The target was bacterial DNA phosphorothioation-associated protein 4.

Target sequence: MTTSTDVRARRPQHYQALMVELQEEAGFGTFRDILIFAAAIGFRTGRRSSFTAAAGDPIRYEVLTAPVYSEALINMIAAASAKDDPEIMDDKRIEERIKIFEEYANGGLECIQEQVNIRHQSAALVVADLVTEALSDSGGATAASVEELLGRTTW

Starting nanobody, numbered sequentially along the chain: EVQLLESGGGEVQPGGSLRLSCAASGFTSSNDLMSWYRQAPGKQREWVSTIWVDGTTFYAESVKGRFTISRDNAKNTLYLQMSSLRAEDTAVYYCAKFIIIERRGYRDFYVYWGQGTLVTVKP

Predicted complex (target, then binder):
């Protein structure tokens, strides 16, 4: 971690209540873990949306990327989203990569909230269903996507 | 079973060179990117370099000009040519492969990791 700037990931204010519910009831230990999960869901579903209002203290890049898989996810999302910009992966552009991550996390939170509203279920049950669905869809080819992001794969 | 197997690690003097390989097996998709990561003792793992299936490459600033990533798509093998090695390059080097499959409004993605290969640059 050798950036020249203090890069941080913000939490969308609009989904603060959802994030609190997920932390309290769905087995996520931190808002960081919720943002990582949400970004994976947003990327999977093609849901990416900007936001301006942020809740709480933003999460330092070093904290966000401490889990083995999270930096890899952020890098993959950036590379896939900006294929026409091969320099998106430069060390000096971490802030741009984090902006892409934030927008996919916001999109994932939108997706989760929609499912809560449609199903009239708790956020914890919606997350459990999303994880179960992702595992079934892998078809035995790989367990890497959502399962790895939730820490179910060991090194 | 899908697997990645790194090789080519070892001991080298400062200023020396090594070539790492990562053999991928069990894969049927070609829309991917492959990366090298490394983890020095007592430190967090860090990204080193990425290569897209079309050959587009990215490098961490700490290795630019010294490391070259390449791939042989026919052999499904990723390479990292390391030169001008320094003590701070000592680490376990990991191969990663990301496969992205686009379907009817979805993007399924999968990430696979190798077991790692140790590179030691002697003081």

All structures and binding outcomes described here were computed, not measured.

The first mutant changed Arg107 to Tyr in CDR3. The arginine had rested against target Phe43 and hydrogen-bonded to target Tyr104, while its backbone paired with that of target Arg44. The substitution was predicted to be deleterious, and the starting design remained the reference. No reliable pose emerged, so contacts could not explain the result.

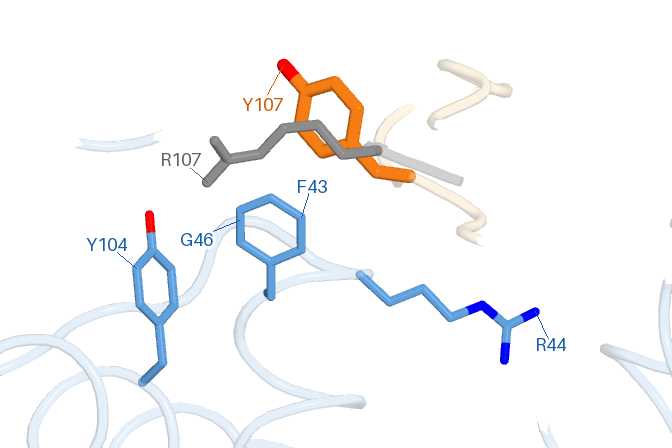
Arg107 (gray) to Tyr (orange), with target Phe43, Arg44, Gly46 and Tyr104 in blue. Only one of the repeated predictions is pictured each time, with dashes for its possible hydrogen bonds; the text counts only contacts that most of the models share.

Next, Phe58 to Tyr in CDR2 was paired with Phe109 to Trp in CDR3. Phe58 had touched target Pro86 and Met89, and Phe109 had sat among target Ala40, Phe43, Leu73, Met76 and Ser145. The pair was computed to be favorable and became the reference. Both new rings kept those partners, and Trp109 also reached target Leu149. Binder Asp54 gained a salt bridge to target Lys83, and a repulsion between binder Glu61 and target Asp91 eased. Any of these changes may have helped.

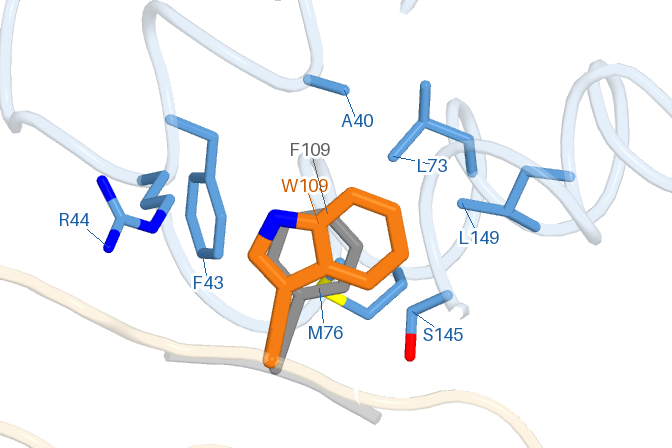
Phe109 to Trp, with target Ala40, Phe43, Leu73, Met76 and Leu149.

Val111 to Leu altered a CDR3 residue whose backbone had hydrogen-bonded to target Ser145. It was predicted to be strongly beneficial and was carried forward. Leucine kept the bond and added contacts with target Ala72 and Met76, while the backbone of binder Trp47 gained a hydrogen bond to target Glu71. The longer side chain probably covered a nonpolar helical surface beyond valine's reach.

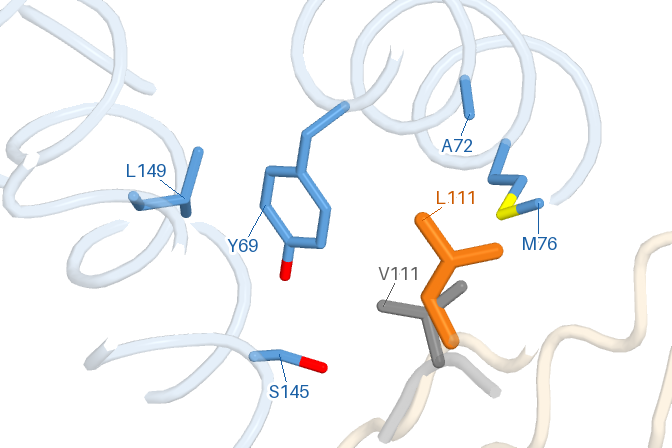
Val111 to Leu, with target Ala72, Met76 and Ser145.

Phe98 to Trp replaced a CDR3 ring lying against target Phe43 and Met76. This mutant was computed to be strongly unfavorable and was dropped. Trp98 touched target Ala72, Leu73 and Met76, but binder Leu33 lost contact with that methionine. The larger ring may have been crowded by the binder side chains around it.

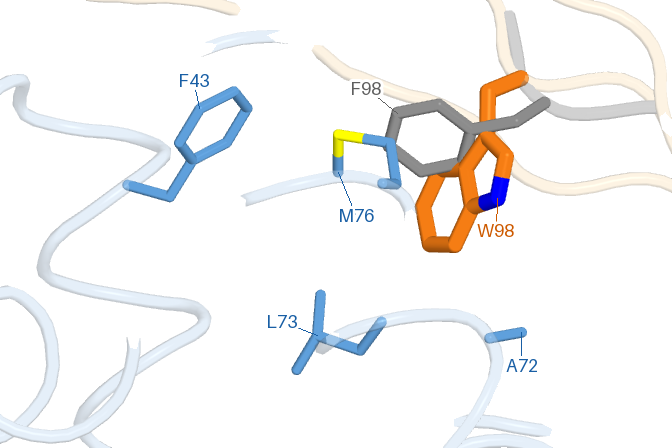
Phe98 to Trp, with target Phe43, Ala72, Leu73 and Met76.

Tyr58 to His came together with Arg107 to Tyr. Tyr58 had covered target Pro86, Ile88 and Met89, and Arg107 had engaged target Phe43, Arg44 and Tyr104. The combination was predicted to be strongly deleterious, leaving the reference unchanged. The complex could not be modelled with confidence. Tyr107 had already fared poorly alone, but the share due to His58 was unknown.

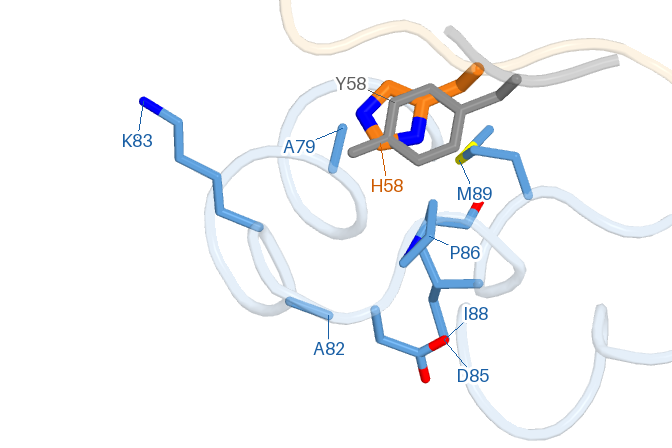
Tyr58 to His, with target Pro86, Ile88 and Met89.

Arg107 to Trp replaced the same arginine, beside target Phe43, Arg44 and Tyr104. Computed to be strongly unfavorable, it was discarded. Tryptophan preserved the packing and the backbone pairing, but lost the hydrogen bonds to target Tyr104 and the Phe43 backbone. Together with the tyrosine result, this suggested that a large aromatic ring fitted here less well than a flexible, polar side chain.

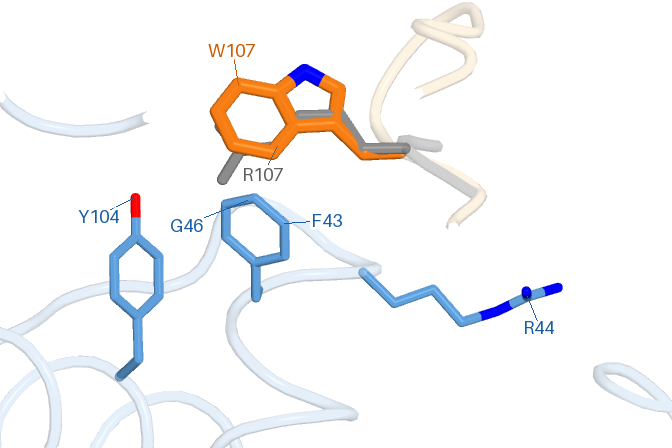
Arg107 to Trp, with target Phe43, Arg44 and Tyr104.

Phe98 to Met was combined with Tyr110 to Val in CDR3. Phe98 had contacted target Phe43 and Met76, and Tyr110 had lain along target Gly140, Ala141 and Thr142. The mutant was predicted to be deleterious and was not kept. Met98 touched target Ala72 and Met76, Val110 only grazed the target, and binder Trp113 lost target Ala72. Reduced aromatic packing at either position could have been responsible.

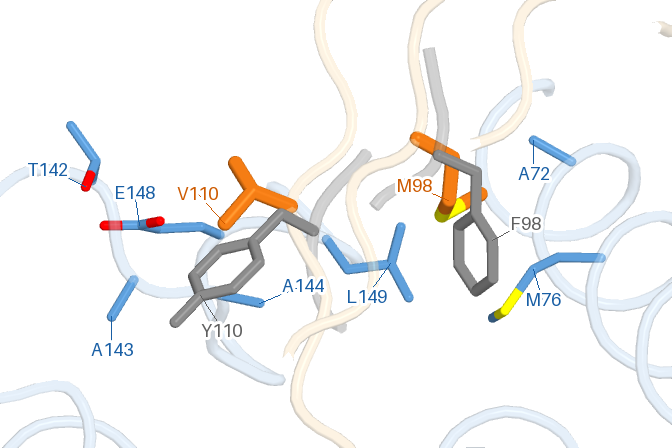
Phe98 to Met and Tyr110 to Val, with target Ala72, Met76 and Thr142.

Tyr58 to Val and Arg107 to His followed. The tyrosine had spanned target Pro86, Ile88 and Met89, and the arginine had bonded to target Phe43, Arg44 and Tyr104. The pair was predicted to be neutral, so the reference stood. Of those partners, Val58 kept only Met89 and His107 only Arg44, including the backbone pairing. Binder Trp52 and Thr56 picked up target Pro86, perhaps compensating. The bond to target Tyr104 appeared dispensable, and histidine may have fitted where larger rings had not.

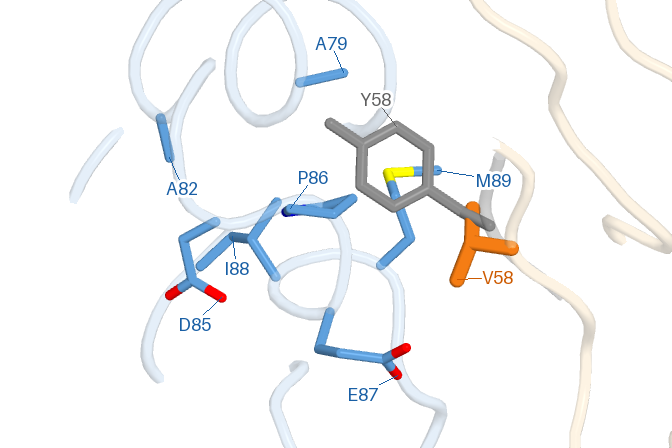
Tyr58 to Val, with target Pro86, Ile88 and Met89.

Trp52 to Gln in CDR2 accompanied Tyr106 to Asn in CDR3. Trp52 had covered target Ala79, Ala80 and Lys83, and Tyr106 had leaned on target Arg44 and Thr45. This was computed to be strongly unfavorable and was set aside. Both amides made only marginal contact, and the salt bridge from binder Asp54 and backbone bond from binder Trp47 disappeared. Smaller polar groups probably could not replace the lost ring surface.

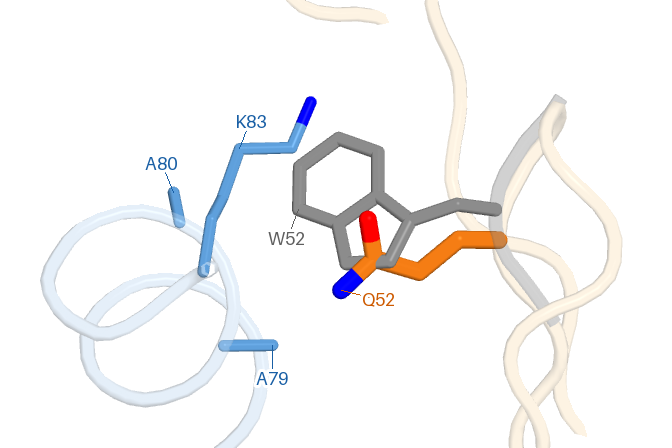
Trp52 to Gln, with target Ala79, Ala80 and Lys83.

Thr56 to Ile changed a CDR2 residue that had made no consistent target contact. It was predicted to be beneficial and entered the reference. Isoleucine settled against target Lys83, probably using the lysine's hydrocarbon stem while leaving its charged tip available to binder Asp54.

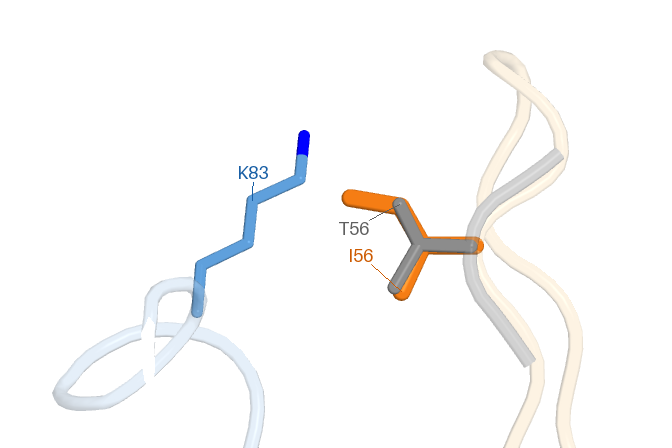
Thr56 to Ile, with target Lys83.

Tyr106 to Lys removed a ring that had touched target Thr45. The effect was predicted to be neutral, and tyrosine was retained. Lysine formed a salt bridge with target Glu133 but also approached the positive target Arg44, so attraction and repulsion may have cancelled.

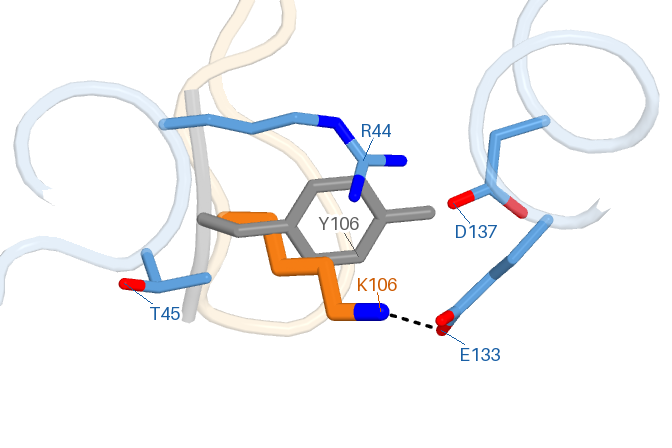
Tyr106 to Lys, with target Arg44, Thr45 and Glu133.

Tyr106 to Val and Tyr110 to Arg replaced rings resting on target Thr45 and Thr142, respectively. The mutant was computed to be neither favorable nor unfavorable and was not adopted. Val106 contacted target Arg44, while Arg110 merely brushed target Ser138. Binder Arg103 gained a salt bridge to target Asp137, and binder Trp109 lost target Leu149. Neither tyrosine seemed essential.

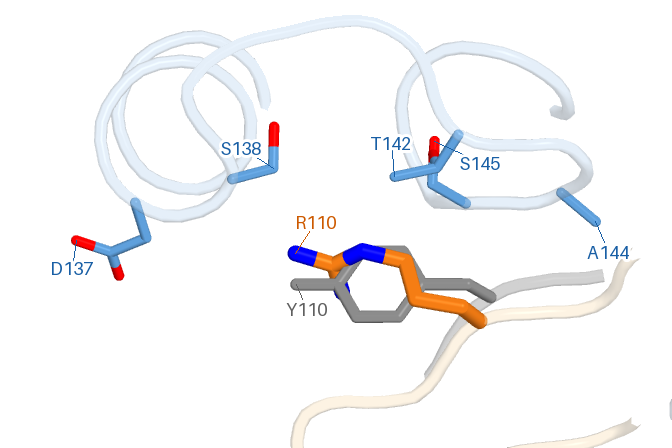
Tyr110 to Arg, with target Asp137, Ser138 and Thr142.

Trp52 to Glu was made with Asp54 to Trp. Trp52 had lain over target Ala79, Ala80 and Lys83, and Asp54 had paired with that lysine's charge. The substitutions were predicted to be strongly deleterious and were rejected. There was no dependable pose to interpret, though placing a charge by the alanines and removing the existing salt bridge were both plausible costs.

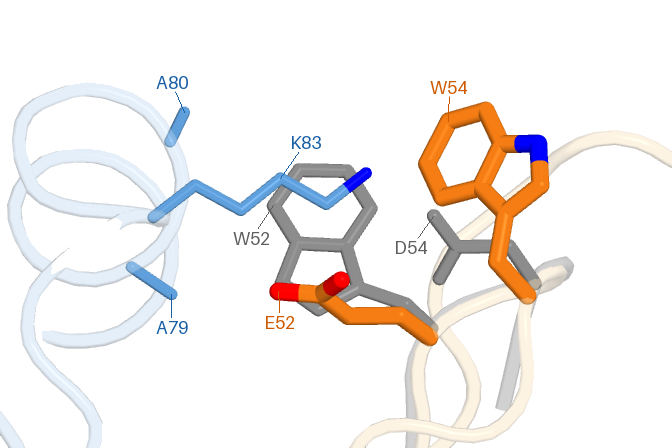
Trp52 to Glu and Asp54 to Trp, laid onto the reference pose, with target Ala79, Ala80 and Lys83.

Tyr110 to Asn and Tyr112 to His changed two CDR3 residues that had both touched target Thr142. The outcome was predicted to be neutral, and the reference stayed. Asn110 met target Thr154, and His112 met target Thr153. Binder Trp109 lost target Leu149 but gained packing and a backbone bond with target Trp155. The target's C-terminal stretch apparently offered alternative contacts of similar worth.

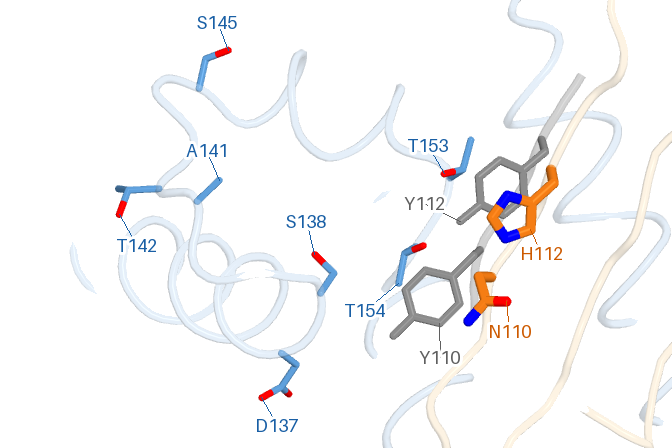
Tyr110 to Asn and Tyr112 to His, with target Thr142, Thr153 and Thr154.

Phe98 to Trp was then coupled with Trp109 to Phe. Phe98 had touched target Met76. Trp109 had sat among target Ala40, Phe43, Arg44, Leu73 and Leu149, hydrogen-bonding to the Ala40 backbone. The exchange was computed to be favorable and became the reference. Trp98 contacted target Tyr69, Ala72, Leu73 and Met76 and hydrogen-bonded to the Ala72 backbone, while Phe109 lay against target Ala40, Phe43, Arg44 and Met76. Since Trp98 had fared badly alongside Trp109, this shared surface probably had room for only one tryptophan, although Ile56 had also been added in between.

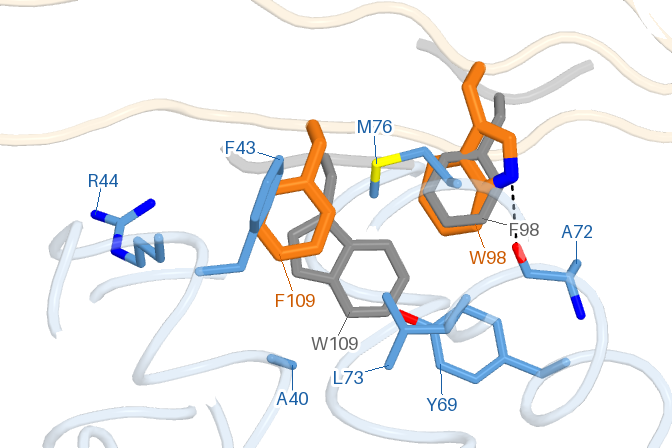
Phe98 to Trp and Trp109 to Phe, with target Phe43, Tyr69, Ala72, Leu73 and Met76.

That mutant was the best design overall. It carried Thr56 to Ile, Phe58 to Tyr, Phe98 to Trp and Val111 to Leu, which together were predicted to be strongly beneficial relative to the start.

Final sequence: EVQLLESGGGEVQPGGSLRLSCAASGFTSSNDLMSWYRQAPGKQREWVSTIWVDGITYYAESVKGRFTISRDNAKNTLYLQMSSLRAEDTAVYYCAKWIIIERRGYRDFYLYWGQGTLVTVKP

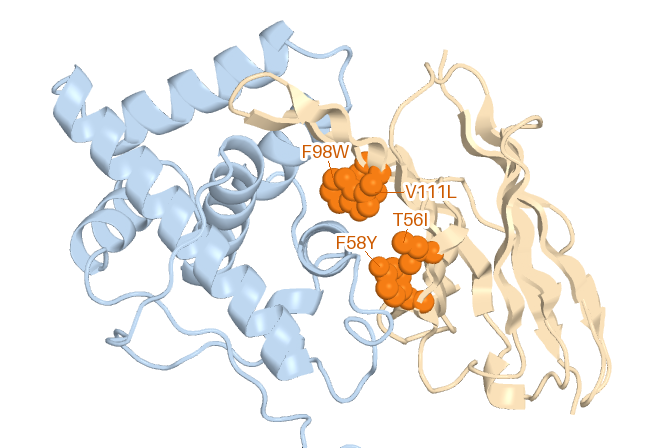
The final complex, with the target pale blue, the binder pale orange and side chains that differ from the start as orange spheres.

Overall, the predictions favored hydrophobic coverage of the target helices around Phe43, Tyr69, Ala72 and Met76. In the binder this meant leucine at 111, the clearest single gain, and tryptophan at 98 paired with phenylalanine at 109. Around target Ala79 to Met89, they favored binder Trp52 over the alanines, with acidic Asp54 and aliphatic Ile56 meeting target Lys83. Binder Tyr58 covered the adjoining loop, though valine was tolerated in one pairing. At target Arg44, the best design kept a salt bridge from binder Asp108 and backbone pairing from binder Arg107, while binder positions 106, 110 and 112 accepted varied side chains. The predictions disfavored tyrosine or tryptophan at 107, tryptophans at both 98 and 109, Met98 combined with Val110, and both double mutants that made position 52 polar.